A binder for this site on a LexA family protein from Microbulbifer faces a mixed chemical problem. Exposed strand edges offer backbone hydrogen bonds, while the surrounding hydrophobic side chains lie among charged groups that are costly to bury without a partner. All structures here were computed, and each verdict on binding is a prediction drawn from a modeled interface, not a measurement.

Target sequence: MSASVRLFRRRADPGIAPDSIHRWIIQRPHSTYLVRAEGRSMQGLGIHHGSLLVVDRGADLRDKDIVIAGCSDGFLVKQYREAPQRLVSAHPEYPDIVLSRAPEFDLDGVVIASLTKYRSPT

Starting binder: QNRLKKVAFQPFESILERYDKRFEEVSKTGSSEEIREILQELIEELIEQFDKAAKNQGGNYPKA

This is the structural model for those sequences.
């Protein structure tokens, strides 16, 4: 049995079809980095434990984007929401972080793709 | 104090360029199965190359 992969990608602008895999996944290579995700609270949004995240620091932030948020205690993968501006998870046990009341949080980029490899069933 | 364990993407661009050639050839006449196979190989290679580049770096991964 071969390994299986999963790709989750940030919604692209309508009406523009990519003509290469490079441009389909990566918009700004110079502002893009890769990290691994740890934990399972964002599975409903395509982020699995061990997923490789493609993060773009130059992307314009949009409602419902997945972001890397940092503070002195570490880094988190969260969904950005507007009205009010806040960080949420896909798991009900984690409270929202309202950004106007949490100035210690800094956004380190938008997750534009999540790449997951998992074993085939055997 | 806390550092993100991350790998810059720029060194990986040549990997995507290789797969771009295969994708262009397949996207005009290929099946969806062939496109899926190209994406699977690309994703597997990116993951492997990330692991190689990251293994000696310090820092922490983000908690999801």
């Amino acid at each position: 049995m071969s390994a299986s992969v999963r790709l989750f990608r940030r919604r692209a602008d309508p009406g523009i079809a990519p003509d290469s895999i490079h441009r389909w996944i990566i918009q700004r290579p110079h502002s893009t980095y890769l990290v691994r995700a740890e934990g399972r609270s964002m599975q409903g949004l395509g982020i699995h434990h061990g997923s490789l995240l493609v993060v773009d620091r130059g992307a314009d932030l949009r409602d419902k984007d997945i972001v890397i948020a940092g503070c002195s205690d570490g880094f988190l993968v969260k969904q950005y929401r507007e009205a009010p501006q806040r960080l949420v998870s896909a798991h009900p046990e984690y409270p929202d972080i309202v950004l106007s009341r949490a100035p210690e949080f800094d956004l380190d980029g938008v997750v534009i793709a999540s790449l997951t490899k998992y074993r085939s069933p055997t | 104090q806390n550092r993100l364990k991350k790998v810059a993407f720029q060194p990986f661009e040549s990997i995507l360029e290789r797969y771009d050639k295969r994708f262009e050839e397949v996207s005009k006449t290929g099946s969806s199965e062939e496109i899926r196979e190209i994406l699977q190989e690309l994703i597997e290679e990116l993951i492997e190359q990330f692991d190689k580049a990251a293994k000696n770096q310090g820092g922490n991964y983000p908690k999801a």

The binder comprised two helices flanked by terminal loops. At each step, swaps were made in the best binder so far, termed the parent.

## Step 1

Glu13→Lys + Tyr61→Leu was predicted to be a large loss for binding. In the parent, first-helix Glu13 lay against target Pro29, and Tyr61, in the C-terminal loop, against target Arg36 and Glu38. The variant could not be placed reliably, so neither the charge reversal nor the missing ring could be singled out.

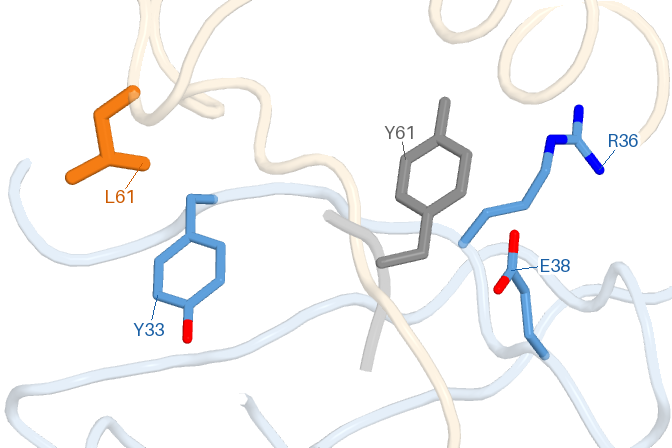
Tyr61→Leu near target Tyr33, Arg36 and Glu38, overlaid on the parent's pose, with the old side chain gray, the new one orange and target residues blue. Dashes in these pictures mark polar contacts in a single prediction; only those that persist from model to model count as bonds in the text.

## Step 2

Asn2→His + Leu46→Met was evaluated for binding, and the computed call was neutral. In the N-terminal loop, His2 preserved the hydrogen bond to the target's Ser72 backbone and added contact with Asp73. Second-helix Met46 met target Leu115, as leucine had. Both apparently filled the old roles, and the parent was retained.

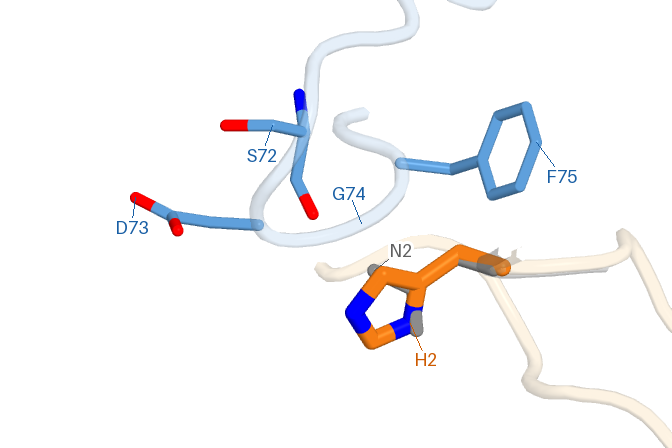
Asn2→His beside target Ser72, Asp73, Gly74 and Phe75.

## Step 3

With Gln10→Tyr + Leu42→Tyr, the target was expected to be held far more weakly. Gln10, in the first helix, had rested on target Pro29 and His30, while Leu42, in the second, only grazed target Ile21 and Ile25. No dependable pose emerged to show whether either tyrosine fitted.

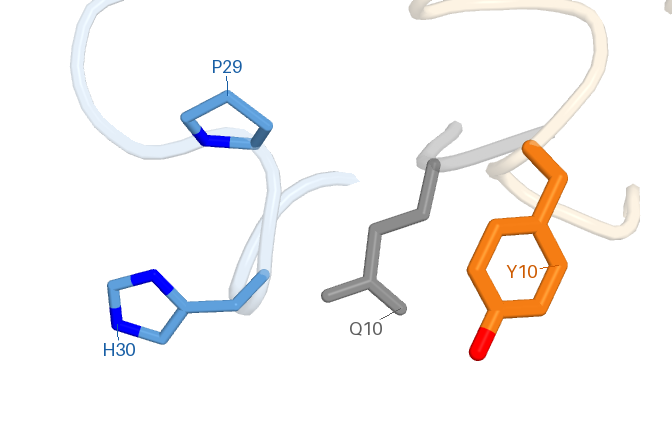
Gln10→Tyr near target Pro29 and His30, overlaid on the parent's pose.

## Step 4

Carrying Pro62→Ala + Ala64→Gln, the binder was predicted to be much weaker than the parent. Pro62 had nestled among target Val35, Ile68, Phe75, Leu76 and Val77, and terminal Ala64 against target Gly39, Met42 and Val77. Both had made backbone hydrogen bonds with target Glu38. The variant's placement was uncertain; the swaps may have disturbed this closely fitted tail.

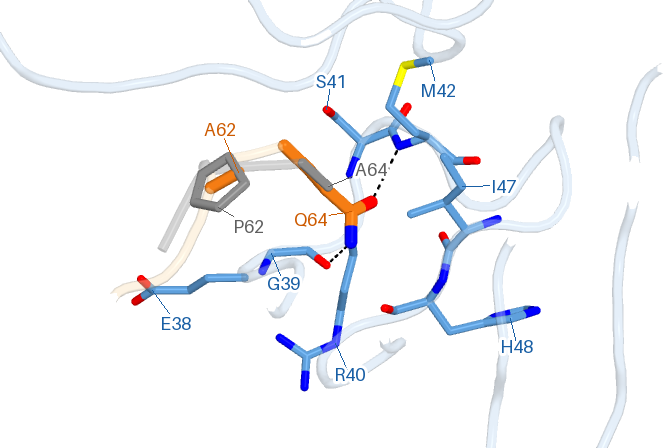
Pro62→Ala + Ala64→Gln, with target Glu38, Gly39, Ser41 and Met42.

## Step 5

Leu42→Phe + Ile47→His was a predicted gain for binding. Phe42 packed against target Ile21 and Ile25, which leucine had scarcely reached. Further along the second helix, His47 kept isoleucine's contact with target Leu52, reached Lys117, and hydrogen-bonded to Arg36 and the Leu115 backbone. Fuller hydrophobic packing and a ring able to satisfy polar neighbors plausibly both helped. This variant became the parent.

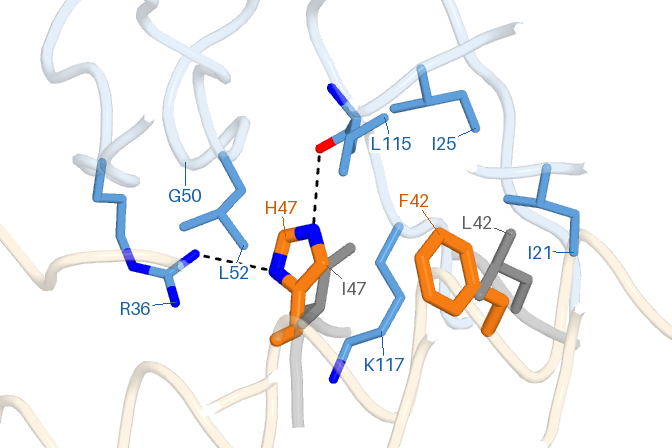
Leu42→Phe + Ile47→His, with target Ile21, Ile25, Arg36, Leu52, Leu115 and Lys117.

## Step 6

For Leu46→Glu + Tyr61→His, the modeled effect on binding was strongly unfavorable. Leu46 had sat at the edge of target Leu52 and Leu115, a hydrophobic setting likely to suit a carboxylate poorly. Tyr61's cover of target Arg36 and Glu38 was also altered, and without a reliable pose the causes remained unresolved.

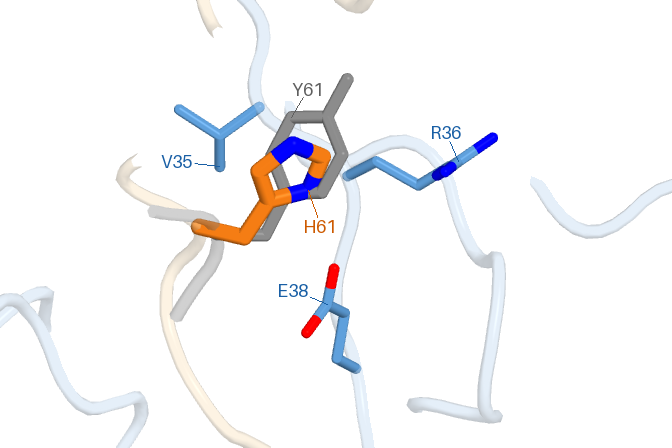
Tyr61→His beside target Val35, Arg36 and Glu38.

## Step 7

Had His47→Glu + Lys63→Arg been adopted, the predicted hold on the target would have been far weaker. The swaps replaced the hydrogen-bonding ring at 47 and a tail lysine that formed a salt bridge with target Glu38. Glutamate might have seemed suited to target Arg36 and Lys117, but it cannot donate a hydrogen bond to a backbone carbonyl as histidine can. That explanation stayed tentative, since no convincing complex was obtained.

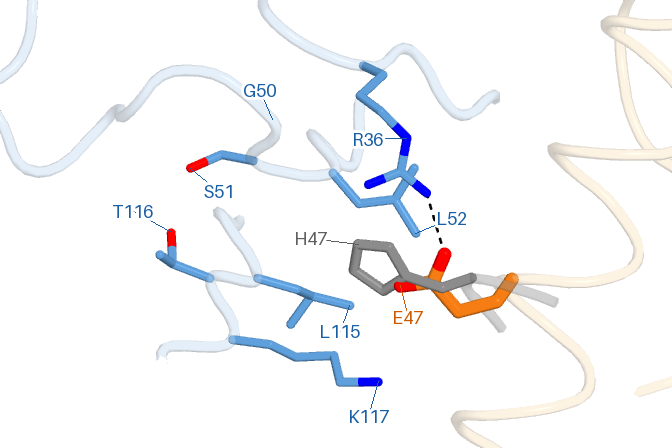
His47→Glu among target Arg36, Leu52, Leu115 and Lys117.

## Step 8

Carrying Lys6→Ile + Pro62→Ala, the binder was computed to be weaker than the parent. In the N-terminal loop, Ile6 kept contact with target Tyr33 and removed a like-charge pairing with Arg57, but gave up the salt bridge to Asp108. Ala62 retained backbone bonding and contact with target Phe75, yet lost Val35, Ile68, Leu76 and Val77, suggesting an underfilled pocket. Binder Val7 also lost its backbone pairing with target Leu34.

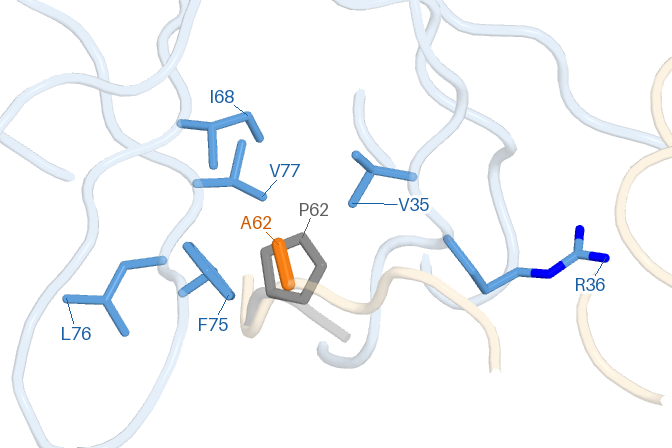
Pro62→Ala among target Val35, Ile68, Phe75, Leu76 and Val77.

## Step 9

Leu16→Tyr + Ala64→Phe was a severe loss for predicted binding. First-helix Leu16 had touched target His22 and Ile26, and Ala64 had been tucked against target Met42 and Val77. A large ring may not have fitted at the terminus, although the variant's position was too uncertain to show this.

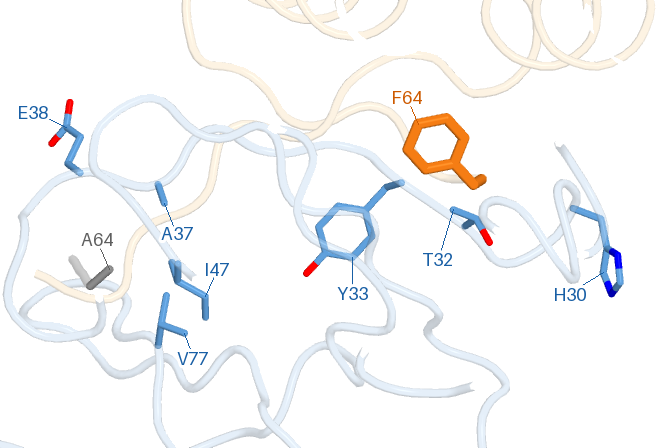
Ala64→Phe overlaid on the parent's pose, with target Tyr33, Ala37, Glu38 and Val77.

## Step 10

Leu4→Lys + Tyr61→Lys was assessed, and the predicted call was strongly unfavorable. Leu4, in the N-terminal loop, had covered target Tyr33, Val35 and Phe75, a nonpolar patch presumably inhospitable to a charge. Lys61 also put a positive group where tyrosine had met target Arg36 and Glu38. No trustworthy pose resulted.

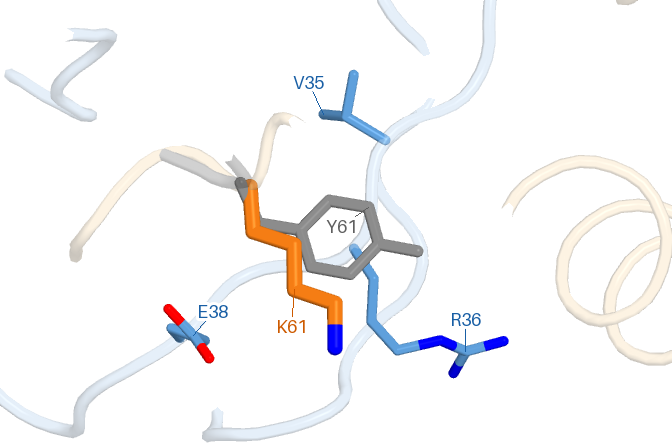
Tyr61→Lys near target Val35, Arg36 and Glu38.

## Step 11

With Lys6→Leu + Phe12→Asn, the target was expected to be held much less tightly. The swaps removed the charge that paired with target Asp108 and a first-helix ring that lay on target Leu34. Small, polar asparagine was probably a poor substitute for that packing, but the variant had no well-defined placement.

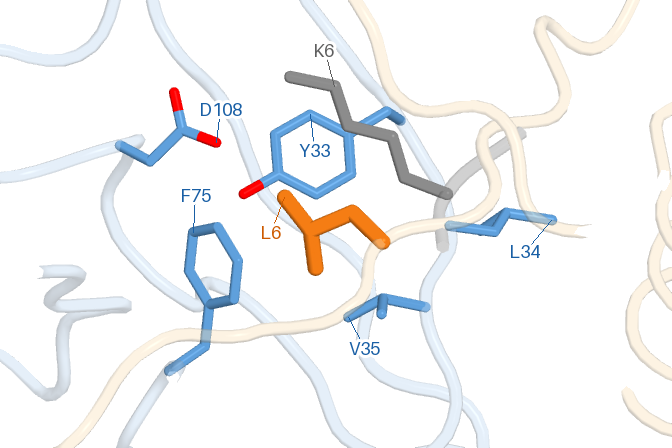
Lys6→Leu overlaid on the parent's pose, near target Tyr33, Val35 and Asp108.

## Step 12

Carrying Leu16→Phe + Phe23→Leu, the binder was predicted to be stronger than the parent. Phe16 kept target His22 and Ile26 and extended to Ile21 and Ile25. Later in the first helix, position 23 moved from target Ser20 and Ile21 to Asp19. Binder Glu13 gained a hydrogen bond to target His22, while binder Asp20 lost one. Broader hydrophobic coverage by Phe16 was a plausible cause, though not an isolated one. This variant became the parent.

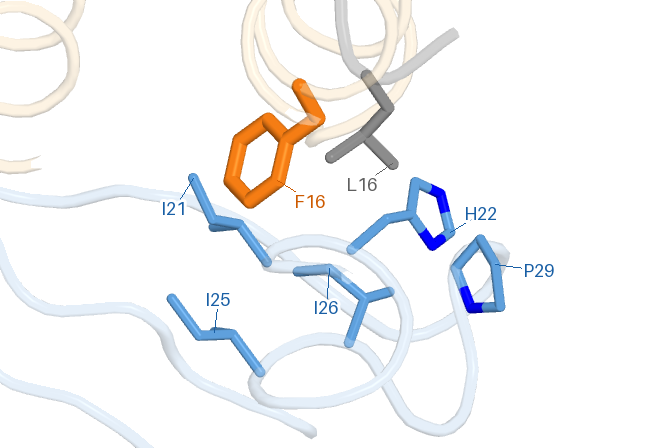
Leu16→Phe against target Ile21, His22, Ile25 and Ile26.

## Step 13

Ala8→Pro + Phe50→Tyr was a loss for modeled binding. Loop position 8 only brushed target Thr32 and Tyr33, before and after. Second-helix Tyr50 kept phenylalanine's packing on target Leu34, Val35, Arg36 and Leu52 and added a hydrogen bond to the Arg36 backbone. These local contacts did not explain the decline, although binder Asn2 lost its hydrogen bond to the target's Cys71 backbone.

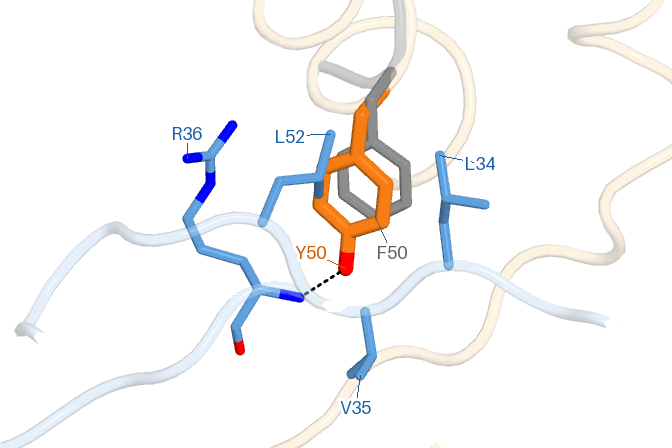
Phe50→Tyr against target Leu34, Val35, Arg36 and Leu52.

## Step 14

For Arg3→Ile + Ala64→Ser, the computed verdict on binding was strongly unfavorable. Loop position 3 remained marginal to target Phe75. Ala64 had hydrogen-bonded through its backbone to target Glu38, Arg40 and Ser41, whereas Ser64 made no stable contact, suggesting that even an added hydroxyl was poorly accommodated. At the other terminus, binder Asn2 and Leu4 also lost contacts.

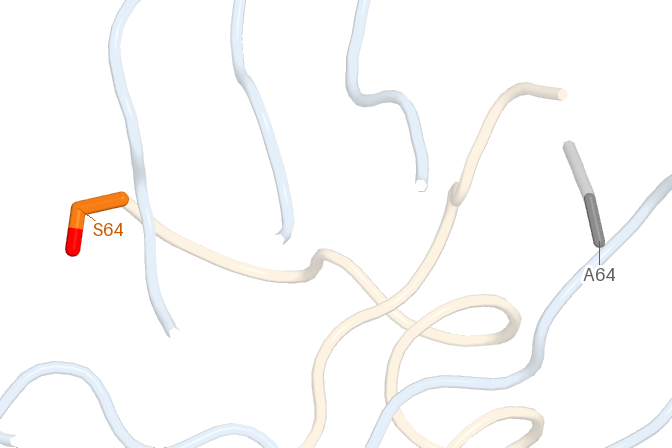
Ala64→Ser, with the parent overlaid on the new pose and no target residue close enough to draw.

## Step 15

Had Arg3→Val + Pro62→Phe been adopted, the target would have been held far more weakly, by prediction. Val3 lost the glancing contact with target Phe75. Phe62 still met target Val35, Ile68 and Phe75 but no longer Leu76 or Val77, and the same N-terminal contacts slipped. As with alanine, hydrophobicity apparently could not replace proline's shape and rigidity.

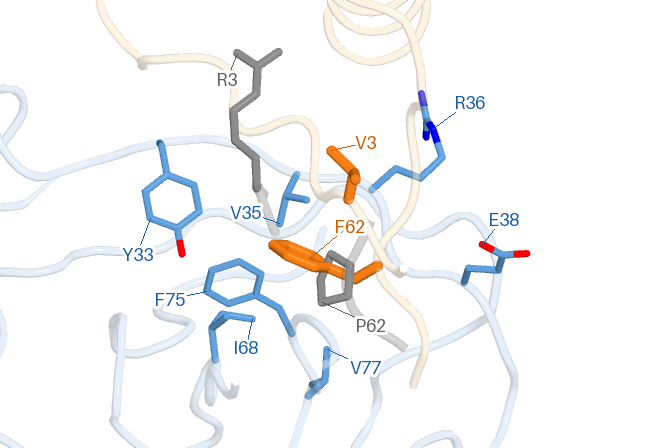
Arg3→Val + Pro62→Phe, with target Val35, Glu38, Ile68, Phe75 and Val77.

## Step 16

Carrying Phe50→Met + Ala64→Arg, the binder was expected to be much weaker than the parent. Met50 reached the same target residues as phenylalanine, but Arg64 made no lasting contact, and binder Asn2 and Leu4 again lost partners. The detached terminus was the likelier cause, consistent with the other swaps at 64.

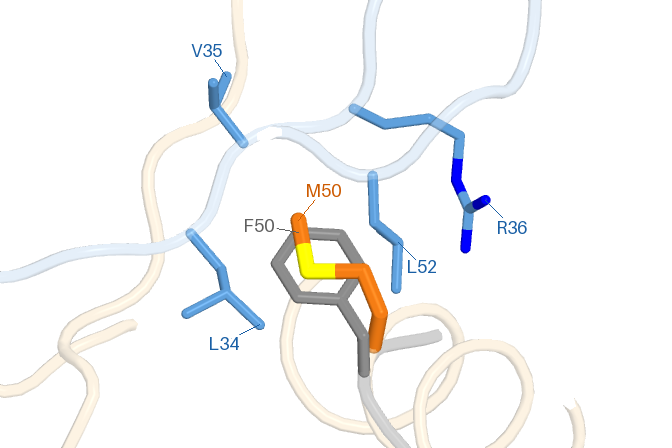
Phe50→Met against target Leu34, Val35, Arg36 and Leu52.

## What the target favored

The best design came from step 12 and carried Leu16→Phe + Phe23→Leu + Leu42→Phe + Ile47→His. Its interface was modeled with confidence, and its predicted binding was far better than the starting binder's.

Final binder: QNRLKKVAFQPFESIFERYDKRLEEVSKTGSSEEIREILQEFIEELHEQFDKAAKNQGGNYPKA

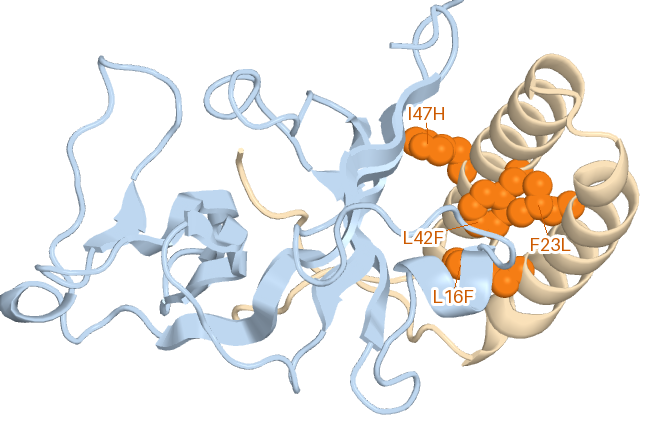
The final complex, with the target pale blue, the binder pale orange and the changed side chains as orange spheres.

The predictions favored phenylalanine at binder positions 16 and 42, facing the hydrophobic helical patch around target Ile21, accompanied by leucine at 23. They favored histidine at 47, which combined packing with hydrogen bonding. Binder Leu4, Phe12, Leu46 and Phe50 supplied nonpolar cover for the target's strands, while Val7 and Phe9 paired with its backbone and Asp51 formed a salt bridge with target Arg36.

The tail appeared least tolerant: every variant altering Tyr61, Pro62, Lys63 or Ala64 fared worse, although always with another swap present. The predictions thus favored keeping tyrosine at 61, compact proline in the pocket at 62, lysine at 63 and a small, nonpolar residue at 64. They argued against enlarging that terminal residue, putting charges on the nonpolar patches, or assuming that an extra hydrogen bond would improve binding.